Target, a response regulator receiver protein from the TACK group: MRTTLAVILVVDDNTDLLGLNTFMLKNLDYDVITATNGEEAVAAYKTARPDIVIMDIKMPKMDGFDAFFKIKKMNQSAKIILISAYAIDEKKLLNAQSMGLLNVINKPYEFDDIEKLIKEHVGD

Starting nanobody, numbered sequentially rather than by an antibody scheme: EVQLVESGGGLVQAGESLRLSCAASGSLEIYTFYGWYRQPPGKQREGVAAIARSGSTAYAESVKGRFAISKANAKNTVYLQMNSLRPEDTAVYYCKVETRRSEYWGQGTQVTVSS

This is the structural model for those sequences.
Amino acid sequence: MRTTLAVILVVDDNTDLLGLNTFMLKNLDYDVITATNGEEAVAAYKTARPDIVIMDIKMPKMDGFDAFFKIKKMNQSAKIILISAYAIDEKKLLNAQSMGLLNVINKPYEFDDIEKLIKEHVGD
Amino acid sequence: EVQLVESGGGLVQAGESLRLSCAASGSLEIYTFYGWYRQPPGKQREGVAAIARSGSTAYAESVKGRFAISKANAKNTVYLQMNSLRPEDTAVYYCKVETRRSEYWGQGTQVTVSS
């Protein structure tokens, strides 16, 4: 058993989905930090240095690709999963993959898809 | 500042149903998240069911298909319908509501399910 819980940063401008995913992650004994846009996500990463980031691409202000690149500049080993609803900018995707993007989850998704990826990349 | 009072708990036999109510002293409309949690004997408190302002829901795997969360804003009440109860559902059940900066909890209501 870990002496501290793994910390997950969840980023989504949809506050309903943000709250429900947080509820499910806390039931799996993770600490959860939330952000509602890319700028908040970058600030939260800098402060808390979470073990993994789960981030929606489409968000107001700073989108998920922009936030991904800024976080990777801070920590090249940052573990980041992006969530996409529609067609993805292929150039940005290839660039993110070259910088170690862990995965892209397409909407609609099940919470189990998120759980599987977290367990795969953040050991319990 | 809201106060939450849970009711509807009690002693029931396995397979029976209970409906928990969480009455709020003020408007529920200002919150973004509403939930039921439980603390089984000797264990940490765990999430049971949640409902967002929009009405979207989530459930712990152990209760999915058996429990249903709902809210009635006009009555300032959050509900948990618990069907097909099992001994492992025995716990103190707590209601919670949240804003972005604050969370509020009820005092809890005991549910005991005998085999």
């Amino acid at each position: 058993m870990r002496t501290t819980l793994a910390v997950i940063l969840v980023v989504d401008d949809n506050t309903d989905l943000l709250g429900l995913n947080t509820f499910m992650l806390k039931n799996l004994d993770y600490d959860v930090i939330t952000a509602t846009n890319g700028e908040e996500a970058v600030a939260a990463y800098k402060t808390a240095r979470p073990d993994i980031v789960i981030m929606d691409i489409k968000m107001p202000k700073m989108d998920g690709f922009d936030a991904f690149f800024k976080i990777k500049k801070m920590n090249q080993s940052a573990k980041i999963i992006l969530i996409s609803a529609y067609a993805i900018d292929e150039k940005k995707l290839l660039n993110a993959q070259s910088m170690g993007l862990l995965n892209v989850i397409n909407k609609p998704y099940e919470f189990d898809d998120i759980e599987k990826l977290i367990k795969e990349h953040v050991g319990d | 500042e809201v106060q939450l009072v849970e009711s509807g708990g009690g002693l029931v036999q396995a397979g029976e149903s209970l409906r928990l109510s969480c009455a709020a002293s003020g408007s529920l409309e200002i919150y973004t998240f509403y939930g039921w949690y439980r603390q089984p004997p000797g264990k940490q408190r765990e999430g049971v069911a949640a409902i967002a302002r929009s009405g979207s829901t989530a459930y712990a795997e152990s209760v999915k298909g058996r429990f249903a969360i709902s809210k009635a804003n006009a009555k300032n009440t959050v509900y948990l319908q618990m069907n097909s109860l099992r001994p492992e559902d025995t716990a103190v059940y707590y209601c919670k509501v949240e804003t972005r900066r604050s969370e509020y909890w009820g005092q809890g209501t005991q549910v005991t399910v005998s085999s």

All structures and binding effects described here are computed predictions, and none has been measured.

## Design 1

Problem: How does A50V+A52R, in the binder's CDR2, compare with the starting sequence?

Solution: It ranks far lower. Binder A50 originally packs against target F23, and binder A52 against target D16. Arginine could in principle pair with that aspartate, but the mutant has no reliable pose. Added bulk may be responsible, though this design cannot separate the two mutations. The starting sequence remains the incumbent.

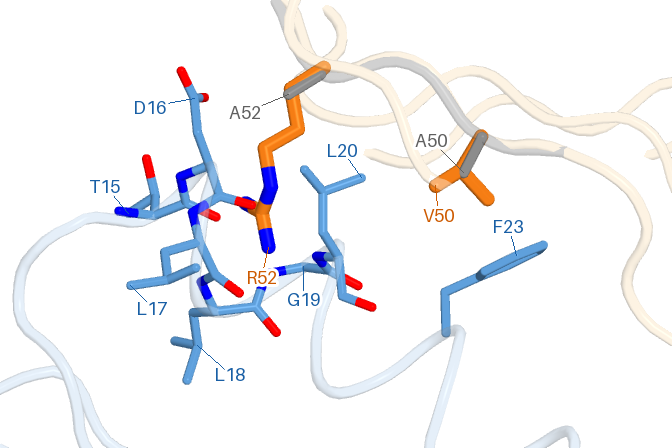
A50V+A52R laid onto the earlier pose near target D16 and F23, with old side chains gray, new ones orange and target residues blue. These views use one predicted model apiece and draw its polar contacts as dashes; the description keeps to bonds found in a majority of the models.

## Design 2

Problem: What does A58T do in CDR2?

Solution: It is predicted to be neutral and is not kept. Like alanine, threonine rests against target L20, F23 and M24, so this hydrophobic patch seems to tolerate a small increase in size.

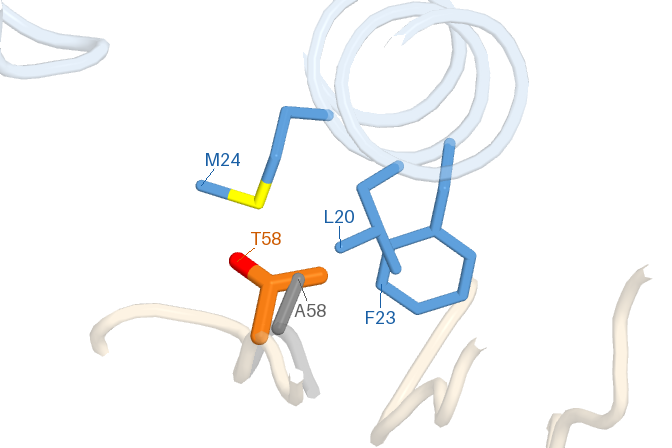
A58T beside target L20, F23 and M24.

## Design 3

Problem: How does A58L fare at the same position?

Solution: It scores far below the incumbent. Alanine's fit against target L20, F23 and M24 gives way to an uncertain binding mode. Leucine suits these neighbors chemically, so its size is the likelier difficulty.

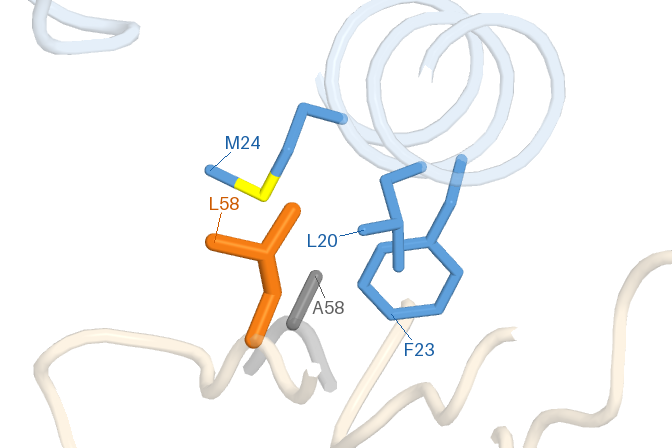
A58L with target L20, F23 and M24.

## Design 4

Problem: What follows from T32V in CDR1?

Solution: The ranking hardly moves, and the incumbent stays. Threonine and valine both only graze target D16, suggesting that the lost hydroxyl contributes little.

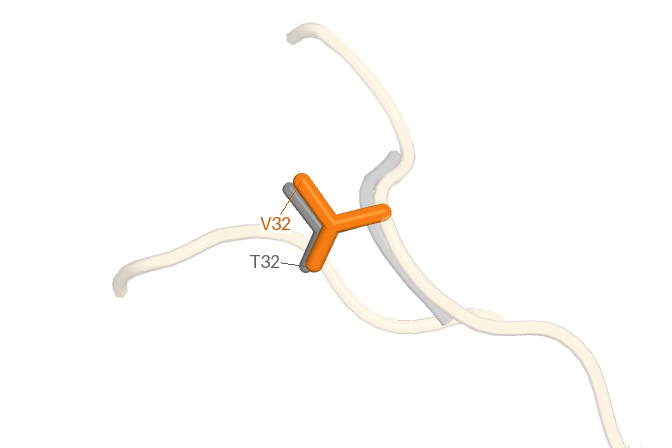
T32V, with no target residue close enough to be drawn.

## Design 5

Problem: What is the effect of S56F in CDR2?

Solution: It scores about level with the incumbent and is set aside. Serine just brushes target L20, and the much larger aromatic ring makes no closer contact.

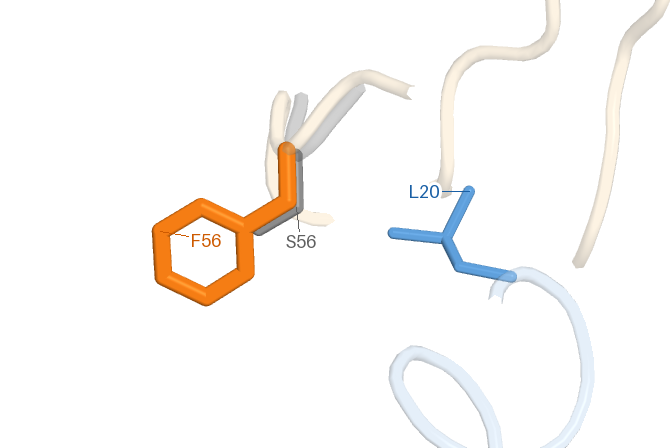
S56F near target L20.

## Design 6

Problem: How does F33Y in CDR1 compare?

Solution: It is computed to be strongly unfavorable. Binder F33 lies against target G19 and F23, whereas the tyrosine mutant has no dependable pose. The added hydroxyl may lack room or a hydrogen-bonding partner on this nonpolar stretch of helix.

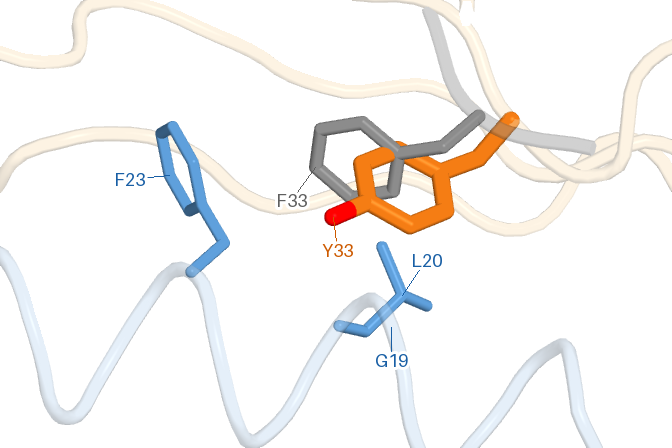
F33Y beside target G19, L20 and F23.

## Design 7

Problem: What does A52K do on its own?

Solution: It ranks far below the incumbent. Alanine sits against target D16, but with lysine the complex cannot be placed with confidence. Together with the earlier design containing A52R, this suggests too little space for a long side chain, even one whose charge complements aspartate.

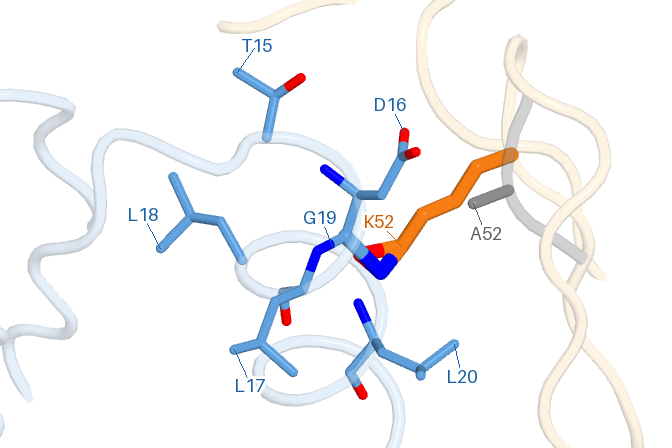
A52K beside target residues T15 through L20.

## Design 8

Problem: How does F33R fare?

Solution: This mutation is predicted to be highly deleterious. The ring that covers target G19 and F23 is gone, and no convincing pose emerges. As with tyrosine, a large side chain with a polar end seems ill suited to this surface.

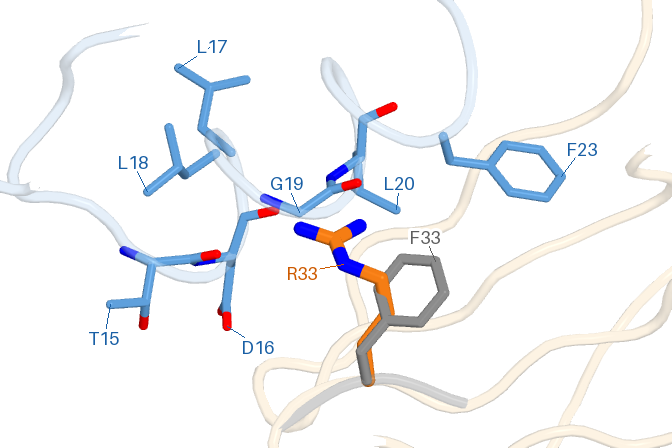
F33R laid onto the earlier pose near target D16, G19, L20 and F23.

## Design 9

Problem: What happens with S54G in CDR2?

Solution: The design ranks higher and becomes the incumbent. Binder S54 forms a hydrogen bond with target D16, and G54 makes one through its backbone. Glycine's flexibility may let the loop meet the aspartate more comfortably, with no need for a hydroxyl.

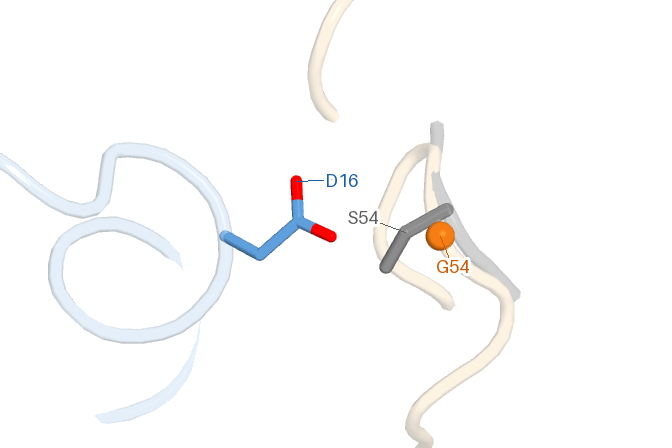
S54G next to target D16.

## Design 10

Problem: What does T32E+R53K, spanning CDR1 and CDR2, do to the S54G incumbent?

Solution: It is computed to be favorable, and both mutations carry forward. Binder position 32 still grazes target D16 and now also T15, while K53 stays as marginal to target D16 as arginine was. Binder F33 gains packing against target L20. A subtle repositioning may explain the gain, but neither mutation can be credited alone.

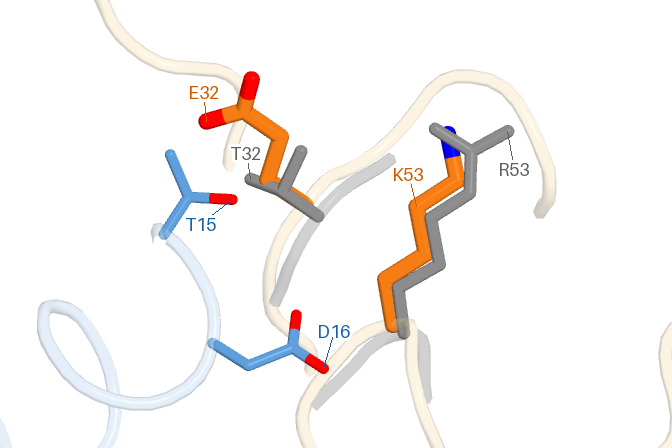
T32E+R53K near target T15 and D16.

## Design 11

Problem: How does A58Y fare in this background?

Solution: It scores far below the incumbent. Binder A58 here packs against target F23 and M24, while tyrosine leaves the pose unresolved. With threonine tolerated and leucine disfavored, the position appears limited by size.

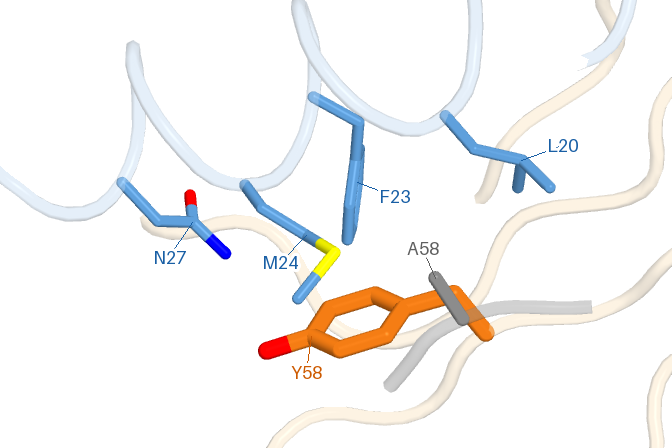
A58Y with target L20, F23, M24 and N27.

## Design 12

Problem: What is the effect of T57L in CDR2?

Solution: The design ranks lower. Threonine and leucine both make only glancing contact with target L20, so the contacts do not explain the drop.

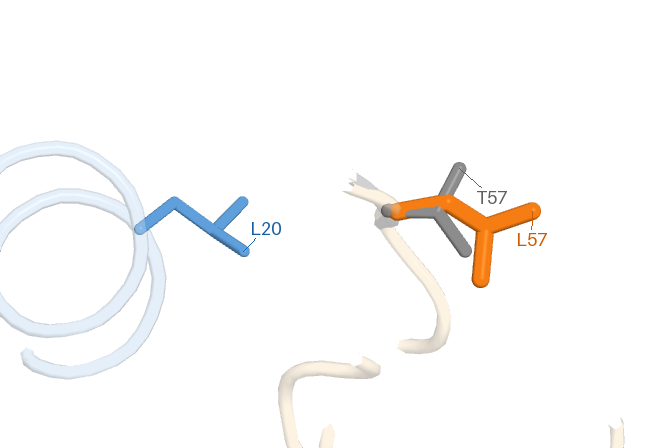
T57L near target L20.

## Design 13

Problem: What does A50I do?

Solution: It is predicted to be neutral, leaving the incumbent in place. Isoleucine keeps alanine's contact with target F23 and adds L20, but its neighbors shift. Binder F33 exchanges target F23 for D16, binder A58 exchanges target F23 for L20, and binder A52 loses target L20. The gains and losses plausibly cancel.

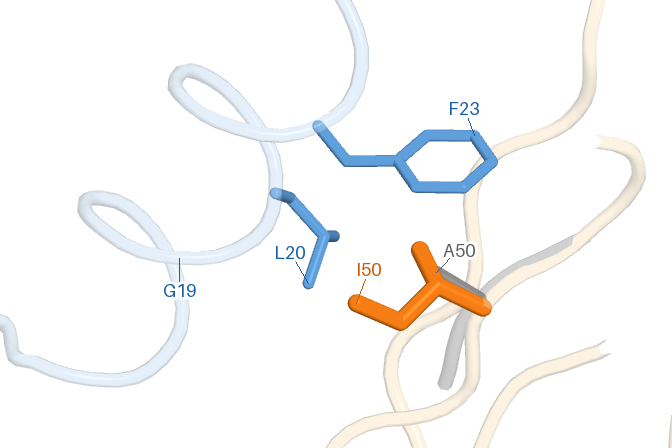
A50I beside target G19, L20 and F23.

## Design 14

Problem: How does A50S compare?

Solution: It is computed to be strongly unfavorable. Serine still packs against target F23, so no lost contact accounts for the result. Since the larger isoleucine is tolerated, the likely cost is burying a polar hydroxyl against an aromatic ring.

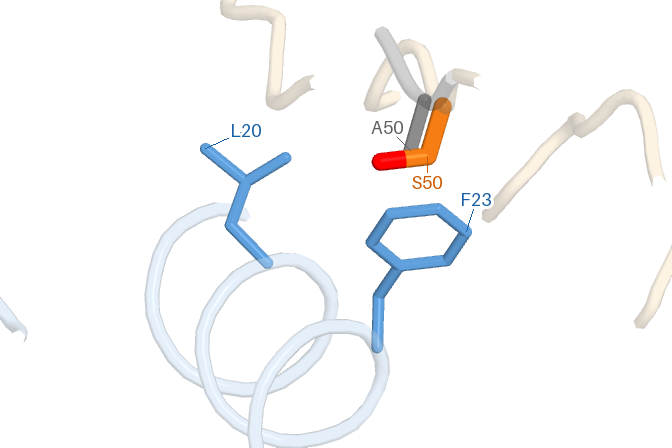
A50S beside target L20 and F23.

## Design 15

Problem: What follows from E32H in CDR1?

Solution: It scores below the incumbent. Histidine skims target T15 and D16 just as glutamate does, but binder F33 loses its packing against target L20. Position 32 may therefore act indirectly, by influencing how its neighbor sits.

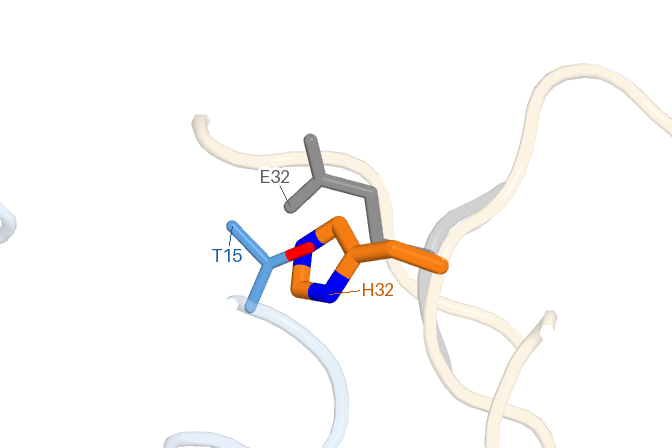
E32H near target T15.

## Design 16

Problem: How does F33L fare?

Solution: It is predicted to be beneficial and becomes the incumbent. Leucine retains phenylalanine's contacts with target G19 and L20 but gives up F23. Meanwhile, binder A58 gains packing against target L20, and binder R100 gains a hydrogen bond to target T34. Unlike tyrosine or arginine, leucine is both smaller and wholly nonpolar, which may let the binder settle more snugly against the helix.

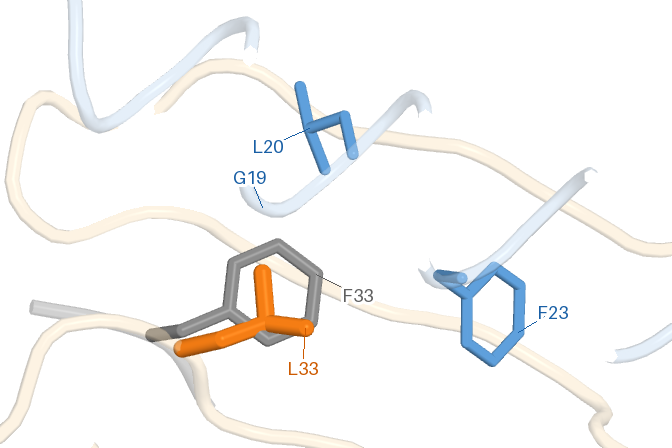
F33L beside target G19, L20 and F23.

## Design 17

Problem: What does S56L+R100Y, in CDR2 and CDR3, do?

Solution: The pair ranks lower and is not kept. Where serine only brushes target L20, binder L56 packs against target L17 and L20. However, binder R100 hydrogen-bonds to target T34, including its backbone, packs against T36 and forms a salt bridge with E40, whereas the uncharged Y100 holds no lasting contact. Losing that network probably outweighs the new packing, although neither mutation is tested alone.

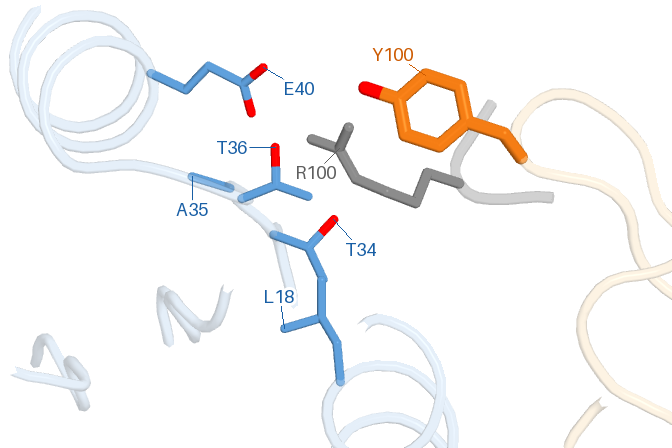
The R100Y mutation near target L18, T34, A35, T36 and E40.

## What the predictions favor

The best design overall is design 16, which carries T32E+F33L+R53K+S54G, ranks far above the start and has a confidently predicted interface.

Its sequence: EVQLVESGGGLVQAGESLRLSCAASGSLEIYELYGWYRQPPGKQREGVAAIAKGGSTAYAESVKGRFAISKANAKNTVYLQMNSLRPEDTAVYYCKVETRRSEYWGQGTQVTVSS

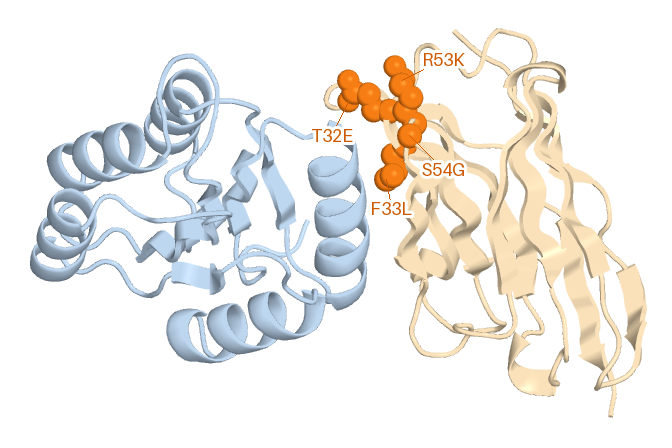
The final complex, with the target pale blue, the binder pale orange and side chains that differ from the start shown as orange spheres.

The predictions favor compact, nonpolar side chains against the helical target surface formed by G19, L20, F23 and M24. At binder position 33, leucine does best, covering target G19 and L20. Binder position 50, against target F23, suits alanine and tolerates isoleucine. Alanine fits at binder position 52, against target D16 and L20, and at 58, against target L20 and M24, where threonine is also tolerated. The binder's framework contributes too, through residues never varied here: Y37 packs against target F23, and the G47 backbone hydrogen-bonds to target N27.

Polar contacts flank this core. Glycine is favored at binder position 54, where the backbone bonds to target D16. Arginine at binder position 100 engages target T34, T36 and E40 and appears worth preserving. Binder E32 and K53 are favored as a pair despite little direct contact.

The predictions argue most strongly against tyrosine or arginine at binder position 33, serine at 50, long basic residues at 52, and leucine or tyrosine at 58. Histidine at 32 and leucine at 57 carry smaller predicted penalties.